The target was a putative polyhydroxyalkanoic acid system protein from Oxalobacteraceae, possibly a single domain of it: MADINIVQEHKLTPKKAREAAEQVAQKLAAEFDLEYEWEGDVLHFERSGVNGSLTLTKHKAEMVIKLGFLFGAFAPVIQAKAAEKMAKIFGATKSA

The starting design was a 64-residue minibinder: SEERRRSAREALEFFRRMLRNFKGSSPSIRRLFKRVMREVYAELKRRGGDEEILEEFRELLREL

The predicted pose of the binder on its target:
Amino acid sequence: MADINIVQEHKLTPKKAREAAEQVAQKLAAEFDLEYEWEGDVLHFERSGVNGSLTLTKHKAEMVIKLGFLFGAFAPVIQAKAAEKMAKIFGATKSA
Amino acid sequence: SEERRRSAREALEFFRRMLRNFKGSSPSIRRLFKRVMREVYAELKRRGGDEEILEEFRELLREL
Repeated sequence: MADINIVQEHKLTPKKAREAAEQVAQKLAAEFDLEYEWEGDVLHFERSGVNGSLTLTKHKAEMVIKLGFLFGAFAPVIQAKAAEKMAKIFGATKSA
Repeated sequence: SEERRRSAREALEFFRRMLRNFKGSSPSIRRLFKRVMREVYAELKRRGGDEEILEEFRELLREL
């Protein structure tokens, strides 16, 4: 069971959605010291204690994060910060 | 145990990085972060964590 689930709706083209997802990953990587890489339309990110993915579909970006033992207490903080980034970037990117 | 000490050090490093990166966050996120920091400290203390690590956590809590 994932500790964090975030669904962000978007109306971006596939290319713009991918660019938005990469921007989210870059910011989360910087804030949480994560590594990330793409596998198809799924962006995976990880570090010790944090494992997650961001899946793109035509109308949604779905983020799932699973936290290790002591990291579980951070779930509300991580969810709040990640959701903020997704809403801002996926919302802002449509104008770019 | 060794695994508990390693896990606690990883949490401390994560905590420091989040503290550095969350200072520009909204007031509500900062309040949530402070609450979570206190929860993690309490859990580590309950587990009989390494005193050096506990002291470092106390120092970070004073910065809040």

The site on the target was a hydrophobic patch formed by Phe32, Phe71, Phe74, Val77 and Ile78 in helices and Phe69 and Leu70 in a loop, bordered by the polar residues Glu31, Asp33, Arg47, Ser48 and Lys81. The binder met it with helices 1 and 2 and their connecting loop. All structures and binding effects described here were computed, not measured.

Each trial edited the best design so far, termed the parent sequence, and was compared with it. Residues below belong to the binder unless assigned to the target.

## Trial 1

The binder bearing Met18Leu was predicted to bind about as well as the parent sequence, which was retained. In helix 1, Met18 had rested against target Phe32, Phe74 and Val77. The shorter leucine kept both aromatic partners, and losing the valine carried no evident cost.

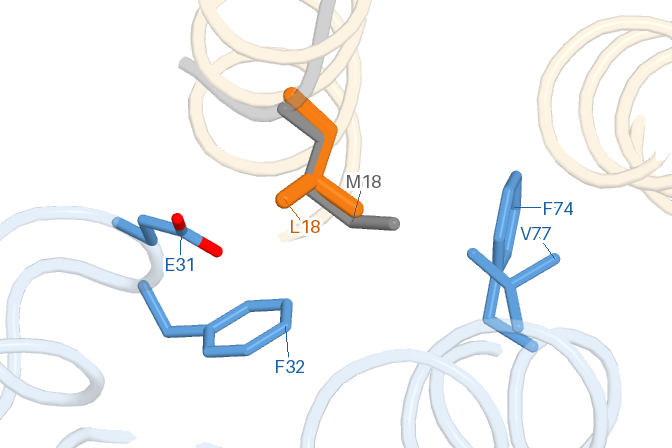
Met18Leu, with the old side chain in gray, the new one in orange, and target Phe32, Phe74 and Val77 in blue. Dashes in these pictures mark polar contacts in a single prediction; the discussion ignores those that don't recur across predictions.

## Trial 2

With Arg17Ile, Ser28Glu, Val36Ala and Val40Ile, the predicted affinity rose, and all four edits were carried forward. In helix 2, Ala36 lost target Val77 but stayed on target Ala73 and Phe74, both of which the larger Ile40 now reached. Ile17 touched target Asp33 without arginine's salt bridge, Glu28 made no lasting contact, and Ser25 lost its hydrogen bond to target Lys81. Redistributing bulk along helix 2 may have improved the fit, but no edit was tested alone.

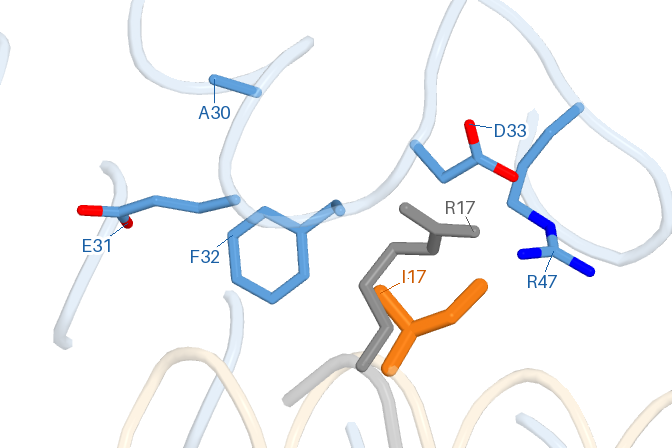
Arg17Ile beside target Glu31, Phe32 and Asp33.

## Trial 3

Glu10Thr and Phe22Arg were tried; modelled binding held roughly steady, and neither was kept. Thr10 preserved a hydrogen bond to target Ser48 and added packing there and against target Phe71. Further along helix 1, Arg22 gave up the ring's contacts with target Phe32, Val77 and Lys81, while Ser25 regained its bond to that lysine. Gains and losses may have cancelled.

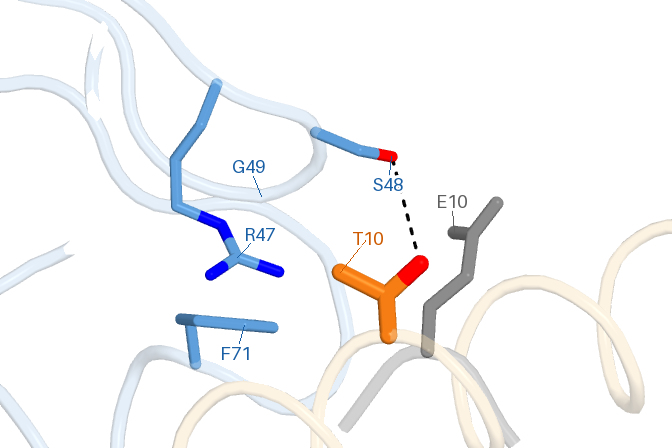
Glu10Thr near target Ser48 and Phe71.

## Trial 4

Under Ala36Leu and Glu39Ile, computed affinity went down, so the parent sequence stood. Leu36 kept target Ala73 but lost target Phe74, and Ile39 lacked even the glutamate's marginal contact. Ile29, Leu32 and Met37 also lost contacts, suggesting that added bulk at position 36 displaced helix 2, although the two edits were not separated.

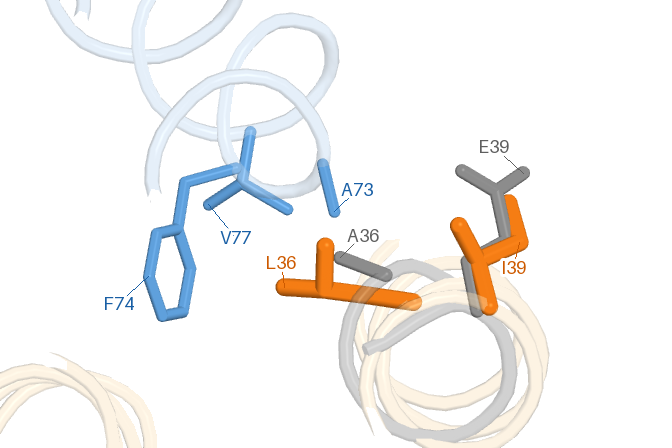
Ala36Leu and Glu39Ile with target Ala73, Phe74 and Val77.

## Trial 5

The binder bearing Ser7Ala and Ser25Asp was predicted to bind better and became the parent sequence. Both serines had only grazed the target. Ala7 in helix 1 now lay against target Phe69, and Asp25 in the loop formed a salt bridge with target Lys81, despite the nearby like charge of target Glu31. Either the nonpolar contact or the charge pair could have outweighed the contacts lost at Ala11, Asn21 and Phe22.

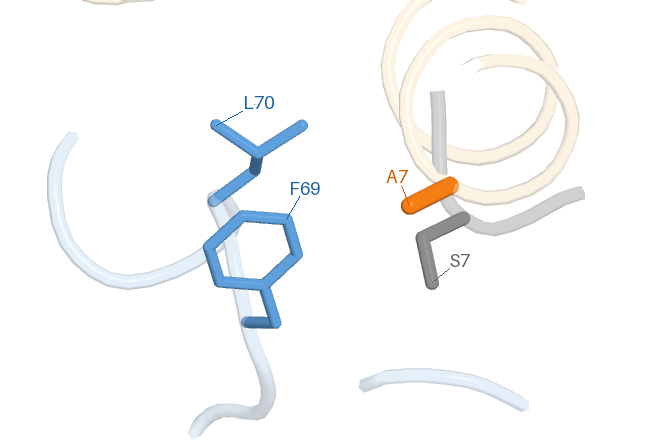
Ser7Ala beside target Phe69 and Leu70.

## Trial 6

With Phe14Lys, the predicted affinity fell sharply, and the edit was discarded. From helix 1, Phe14 had nestled among target Phe32, Arg47, Val50, Phe71, Phe74 and Ile78. Of these, lysine kept only target Phe71, while forming a salt bridge with target Asp33. A charge pair at the rim apparently could not replace a ring filling the hydrophobic center.

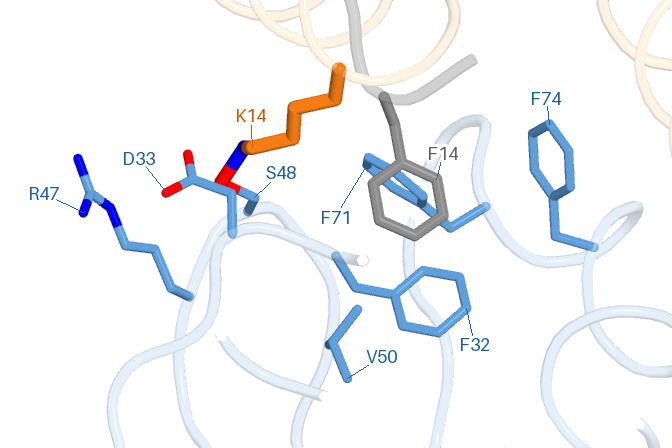
Phe14Lys among target Phe32, Asp33, Arg47, Val50, Phe71 and Phe74.

## Trial 7

Ala7Glu, Glu13Arg, Met18Leu and Asp25Ser were tried; modelled binding dropped, and none was kept. Glu7 lost the packing against target Phe69, Leu18 lost target Val77, and Ser25 could not supply the salt bridge to target Lys81. Arg13 gained a bridge to target Asp33 but also approached the positive charge of target Arg47. The decline could not be traced to one edit.

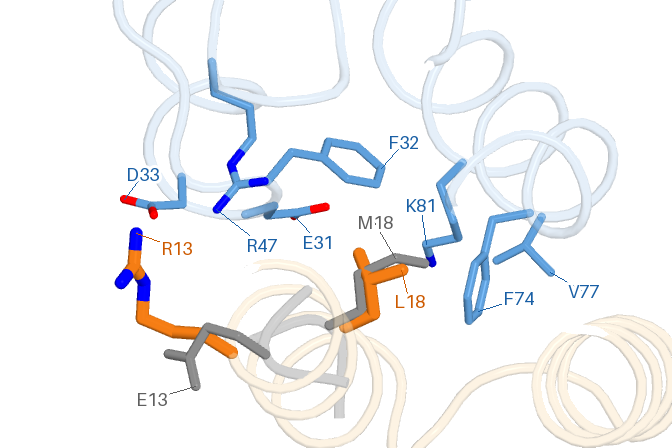
Met18Leu and Glu13Arg with target Phe32, Asp33, Arg47, Phe74 and Val77.

## Trial 8

Under Ala7Asn and Asp25Ser, computed affinity went down, leaving the parent sequence in place. The polar Asn7 merely brushed target Phe69 and Leu70, and the salt bridge to target Lys81 again disappeared. This supported the value of Ala7, Asp25 or both, without distinguishing them.

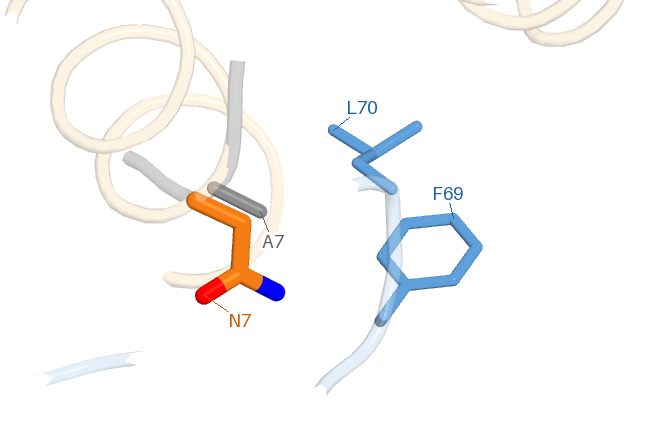
Ala7Asn near target Phe69 and Leu70.

## Trial 9

The binder bearing Met18Leu and Ile29Tyr was predicted to bind worse than the parent sequence and was set aside. Leu18 again lost target Val77. In helix 2, Tyr29 kept isoleucine's contact with target Lys81 and added hydrogen bonds to target Glu84 and the backbone of target Ala80. These contacts did not readily explain the result.

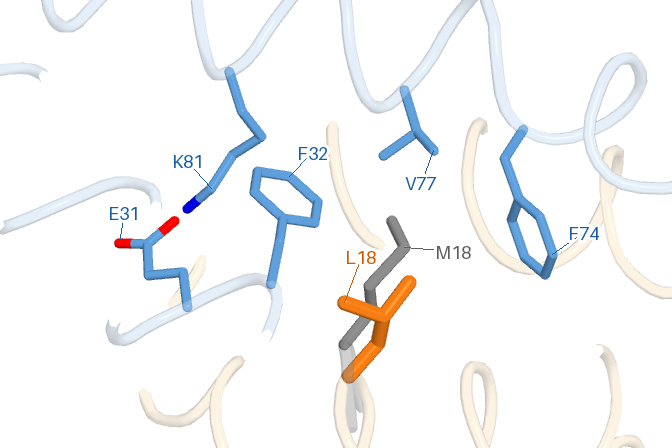
Met18Leu with target Phe32, Phe74, Val77 and Lys81.

## Trial 10

With Glu10Ala and Phe33Leu, the predicted affinity rose, and both edits were adopted. Ala10 gave up the hydrogen bond to target Ser48 but remained against target Phe71. Leu33 in helix 2 settled onto target Val77, which phenylalanine had scarcely reached, and Asn21 gained hydrogen bonds to the backbone of target Ala30 and Glu31. Removing a charge beside an aromatic ring, a closer fit at position 33, or both may have helped.

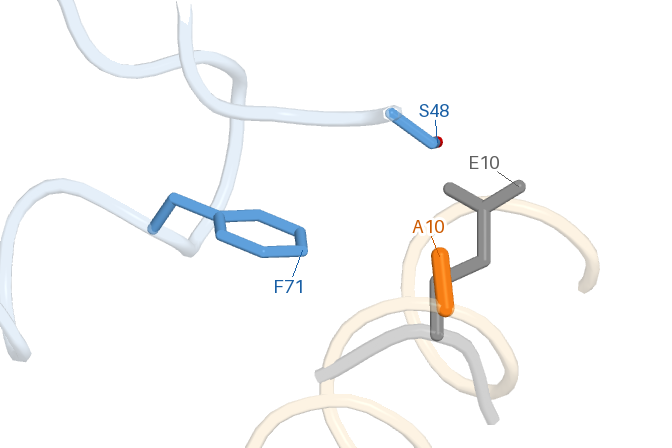
Glu10Ala beside target Ser48 and Phe71.

## Trial 11

Ile17Thr and Met18Phe were tried; modelled binding dropped, and the parent sequence stood. Position 17 shifted from target Asp33 to target Phe32, while Phe18 lost target Phe74 and reached target Val77 and Lys81 instead. The rigid ring may have fitted less well between the target's phenylalanines, although the more polar Thr17 could also have been responsible.

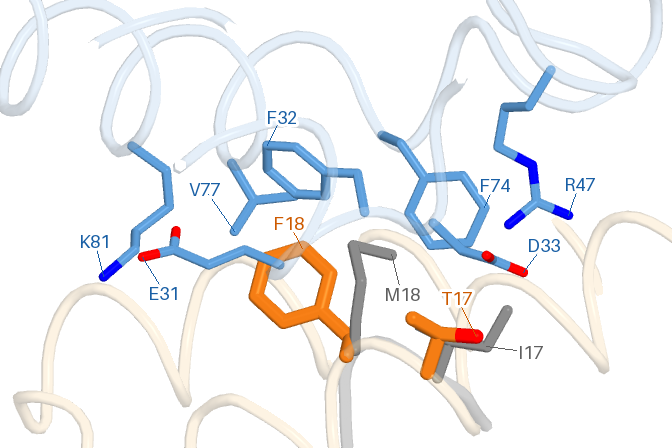
Met18Phe and Ile17Thr with target Phe32, Asp33, Phe74, Val77 and Lys81.

## Trial 12

Under Ala11Leu, Glu13Arg, Asp25Ser and Leu32Asn, computed affinity went down, and none of the edits was retained. Leu11 touched target Leu70 and Phe71 just as alanine had. Arg13 approached target Arg47 with no compensating salt bridge, Ser25 lost the bridge to target Lys81, and Asn32 largely withdrew from target Pro76 and Val77. Both poorer charge matching and lost nonpolar packing were plausible causes.

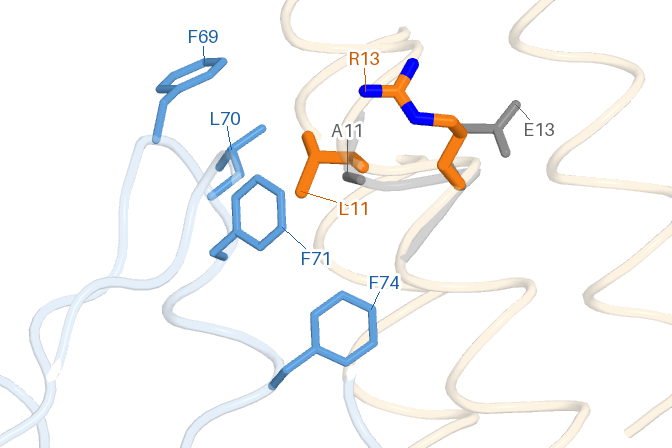
Ala11Leu and Glu13Arg with target Phe69, Leu70, Phe71 and Phe74.

## Trial 13

The binder bearing Phe22Tyr, Leu32Val, Leu33Tyr and Leu44Tyr was predicted to bind far worse and was discarded. Tyr22 lost phenylalanine's contacts with target Glu31, Phe32 and Lys81, and neighboring Asn21 lost its hydrogen bonds to the target backbone. Val32 no longer reached target Pro76, whereas Tyr33 and Tyr44 kept target Val77 and Leu70, respectively. A hydroxyl at position 22 may have unsettled that end of helix 1, but this was not isolated.

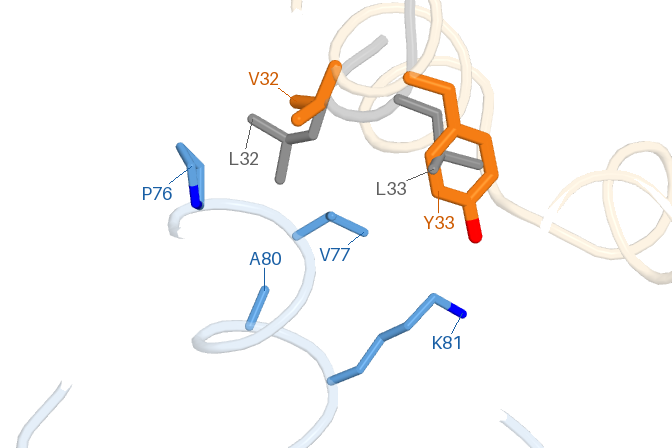
Leu32Val and Leu33Tyr near target Pro76, Val77, Ala80 and Lys81.

## Trial 14

With Ile29Lys and Leu32Ile, the predicted affinity fell steeply, so the parent sequence was kept. Ile29 had leaned on target Lys81, whereas Lys29 found no stable partner, possibly because the like charges repelled. Ile32 lost target Pro76 and Leu33 lost target Val77, suggesting that the pair of edits loosened this part of helix 2.

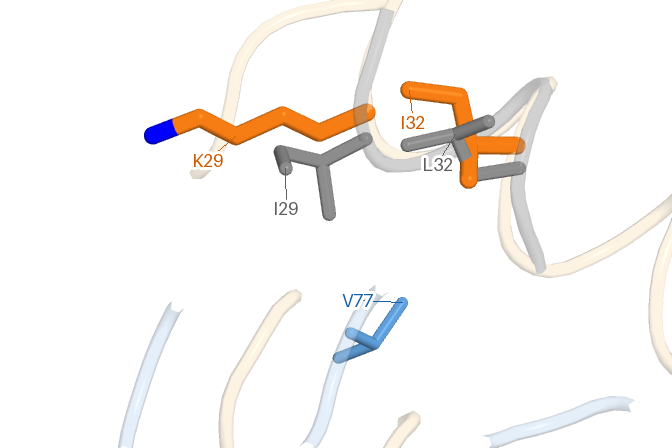
Ile29Lys and Leu32Ile near target Val77, with the old binder superimposed on the new pose.

## Trial 15

Ala10Lys and Leu32Glu were tried; modelled binding held about steady, and neither was adopted. Lys10 kept target Phe71 and restored a hydrogen bond to target Ser48, while Glu32 kept target Pro76 but lost target Val77. Both positions may tolerate charged side chains whose methylene groups can still pack, or the effects may have offset each other.

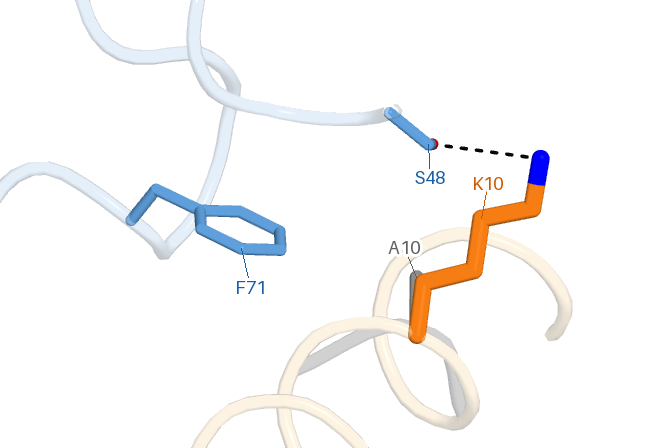
Ala10Lys beside target Ser48 and Phe71.

## Trial 16

Under Met18Leu, computed affinity went up, and the edit was carried forward. Leucine, like methionine in this parent sequence, contacted target Phe32 and Phe74. Elsewhere, Arg4 gained target Phe69 and Ile40 gained target Leu70, while Asn21 lost its bond to target Ala30. The same edit had been neutral in trial 1, so its value appeared to depend on the surrounding sequence, perhaps because methionine now had no contact with target Val77 to lose.

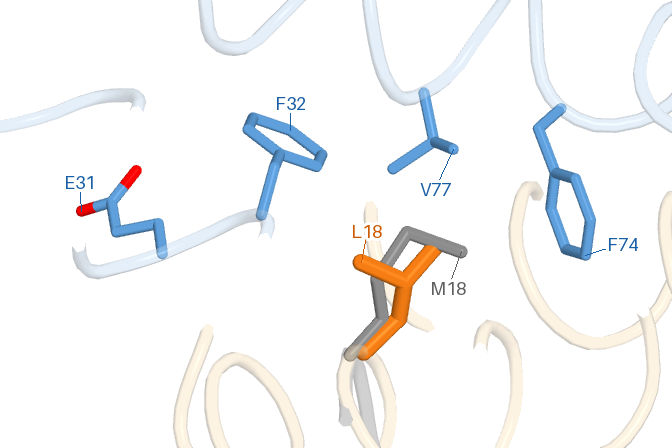
Met18Leu among target Glu31, Phe32, Phe74 and Val77.

## The final design and the target's preferences

Trial 16 gave the best design overall: SEERRRAARAALEFFRILLRNFKGDSPEIRRLLKRAMREIYAELKRRGGDEEILEEFRELLREL

It carried Ser7Ala, Glu10Ala, Arg17Ile, Met18Leu, Ser25Asp, Ser28Glu, Phe33Leu, Val36Ala and Val40Ile. It was predicted to bind far better than the starting design, and its interface was modelled with confidence.

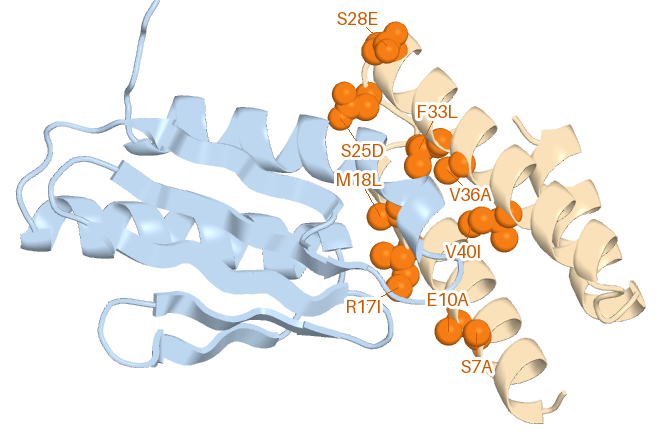
The final complex, with the target in pale blue, the binder in pale orange, and side chains that differ from the start as orange spheres.

The predictions favored a closely fitted nonpolar face centered on Phe14, the clearest anchor, with Leu18 against target Phe32 and Phe74, and Phe22 against target Glu31, Phe32 and Lys81. Small residues at positions 7, 10 and 11 suited target Phe69, Leu70 and Phe71, although position 10 appeared permissive. On helix 2, the favored arrangement was aliphatic, with Ile29, Leu32 and Leu33 around target Val77, and a small Ala36 beside a larger Ile40 over target Ala73 and Phe74. At the rim, it paired Asp25 with target Lys81 and Asn21 with the backbone of target Glu31.

The predictions argued most directly against lysine at position 14. With less certainty, because the edits came in groups, they also disfavored polar residues at 7, arginine at 13, an aromatic ring at 18, tyrosine at 22, loss of the acid at 25, lysine or tyrosine at 29, and leucine at 36. New salt bridges or hydrogen bonds did not by themselves ensure better predicted binding, particularly when hydrophobic packing was lost.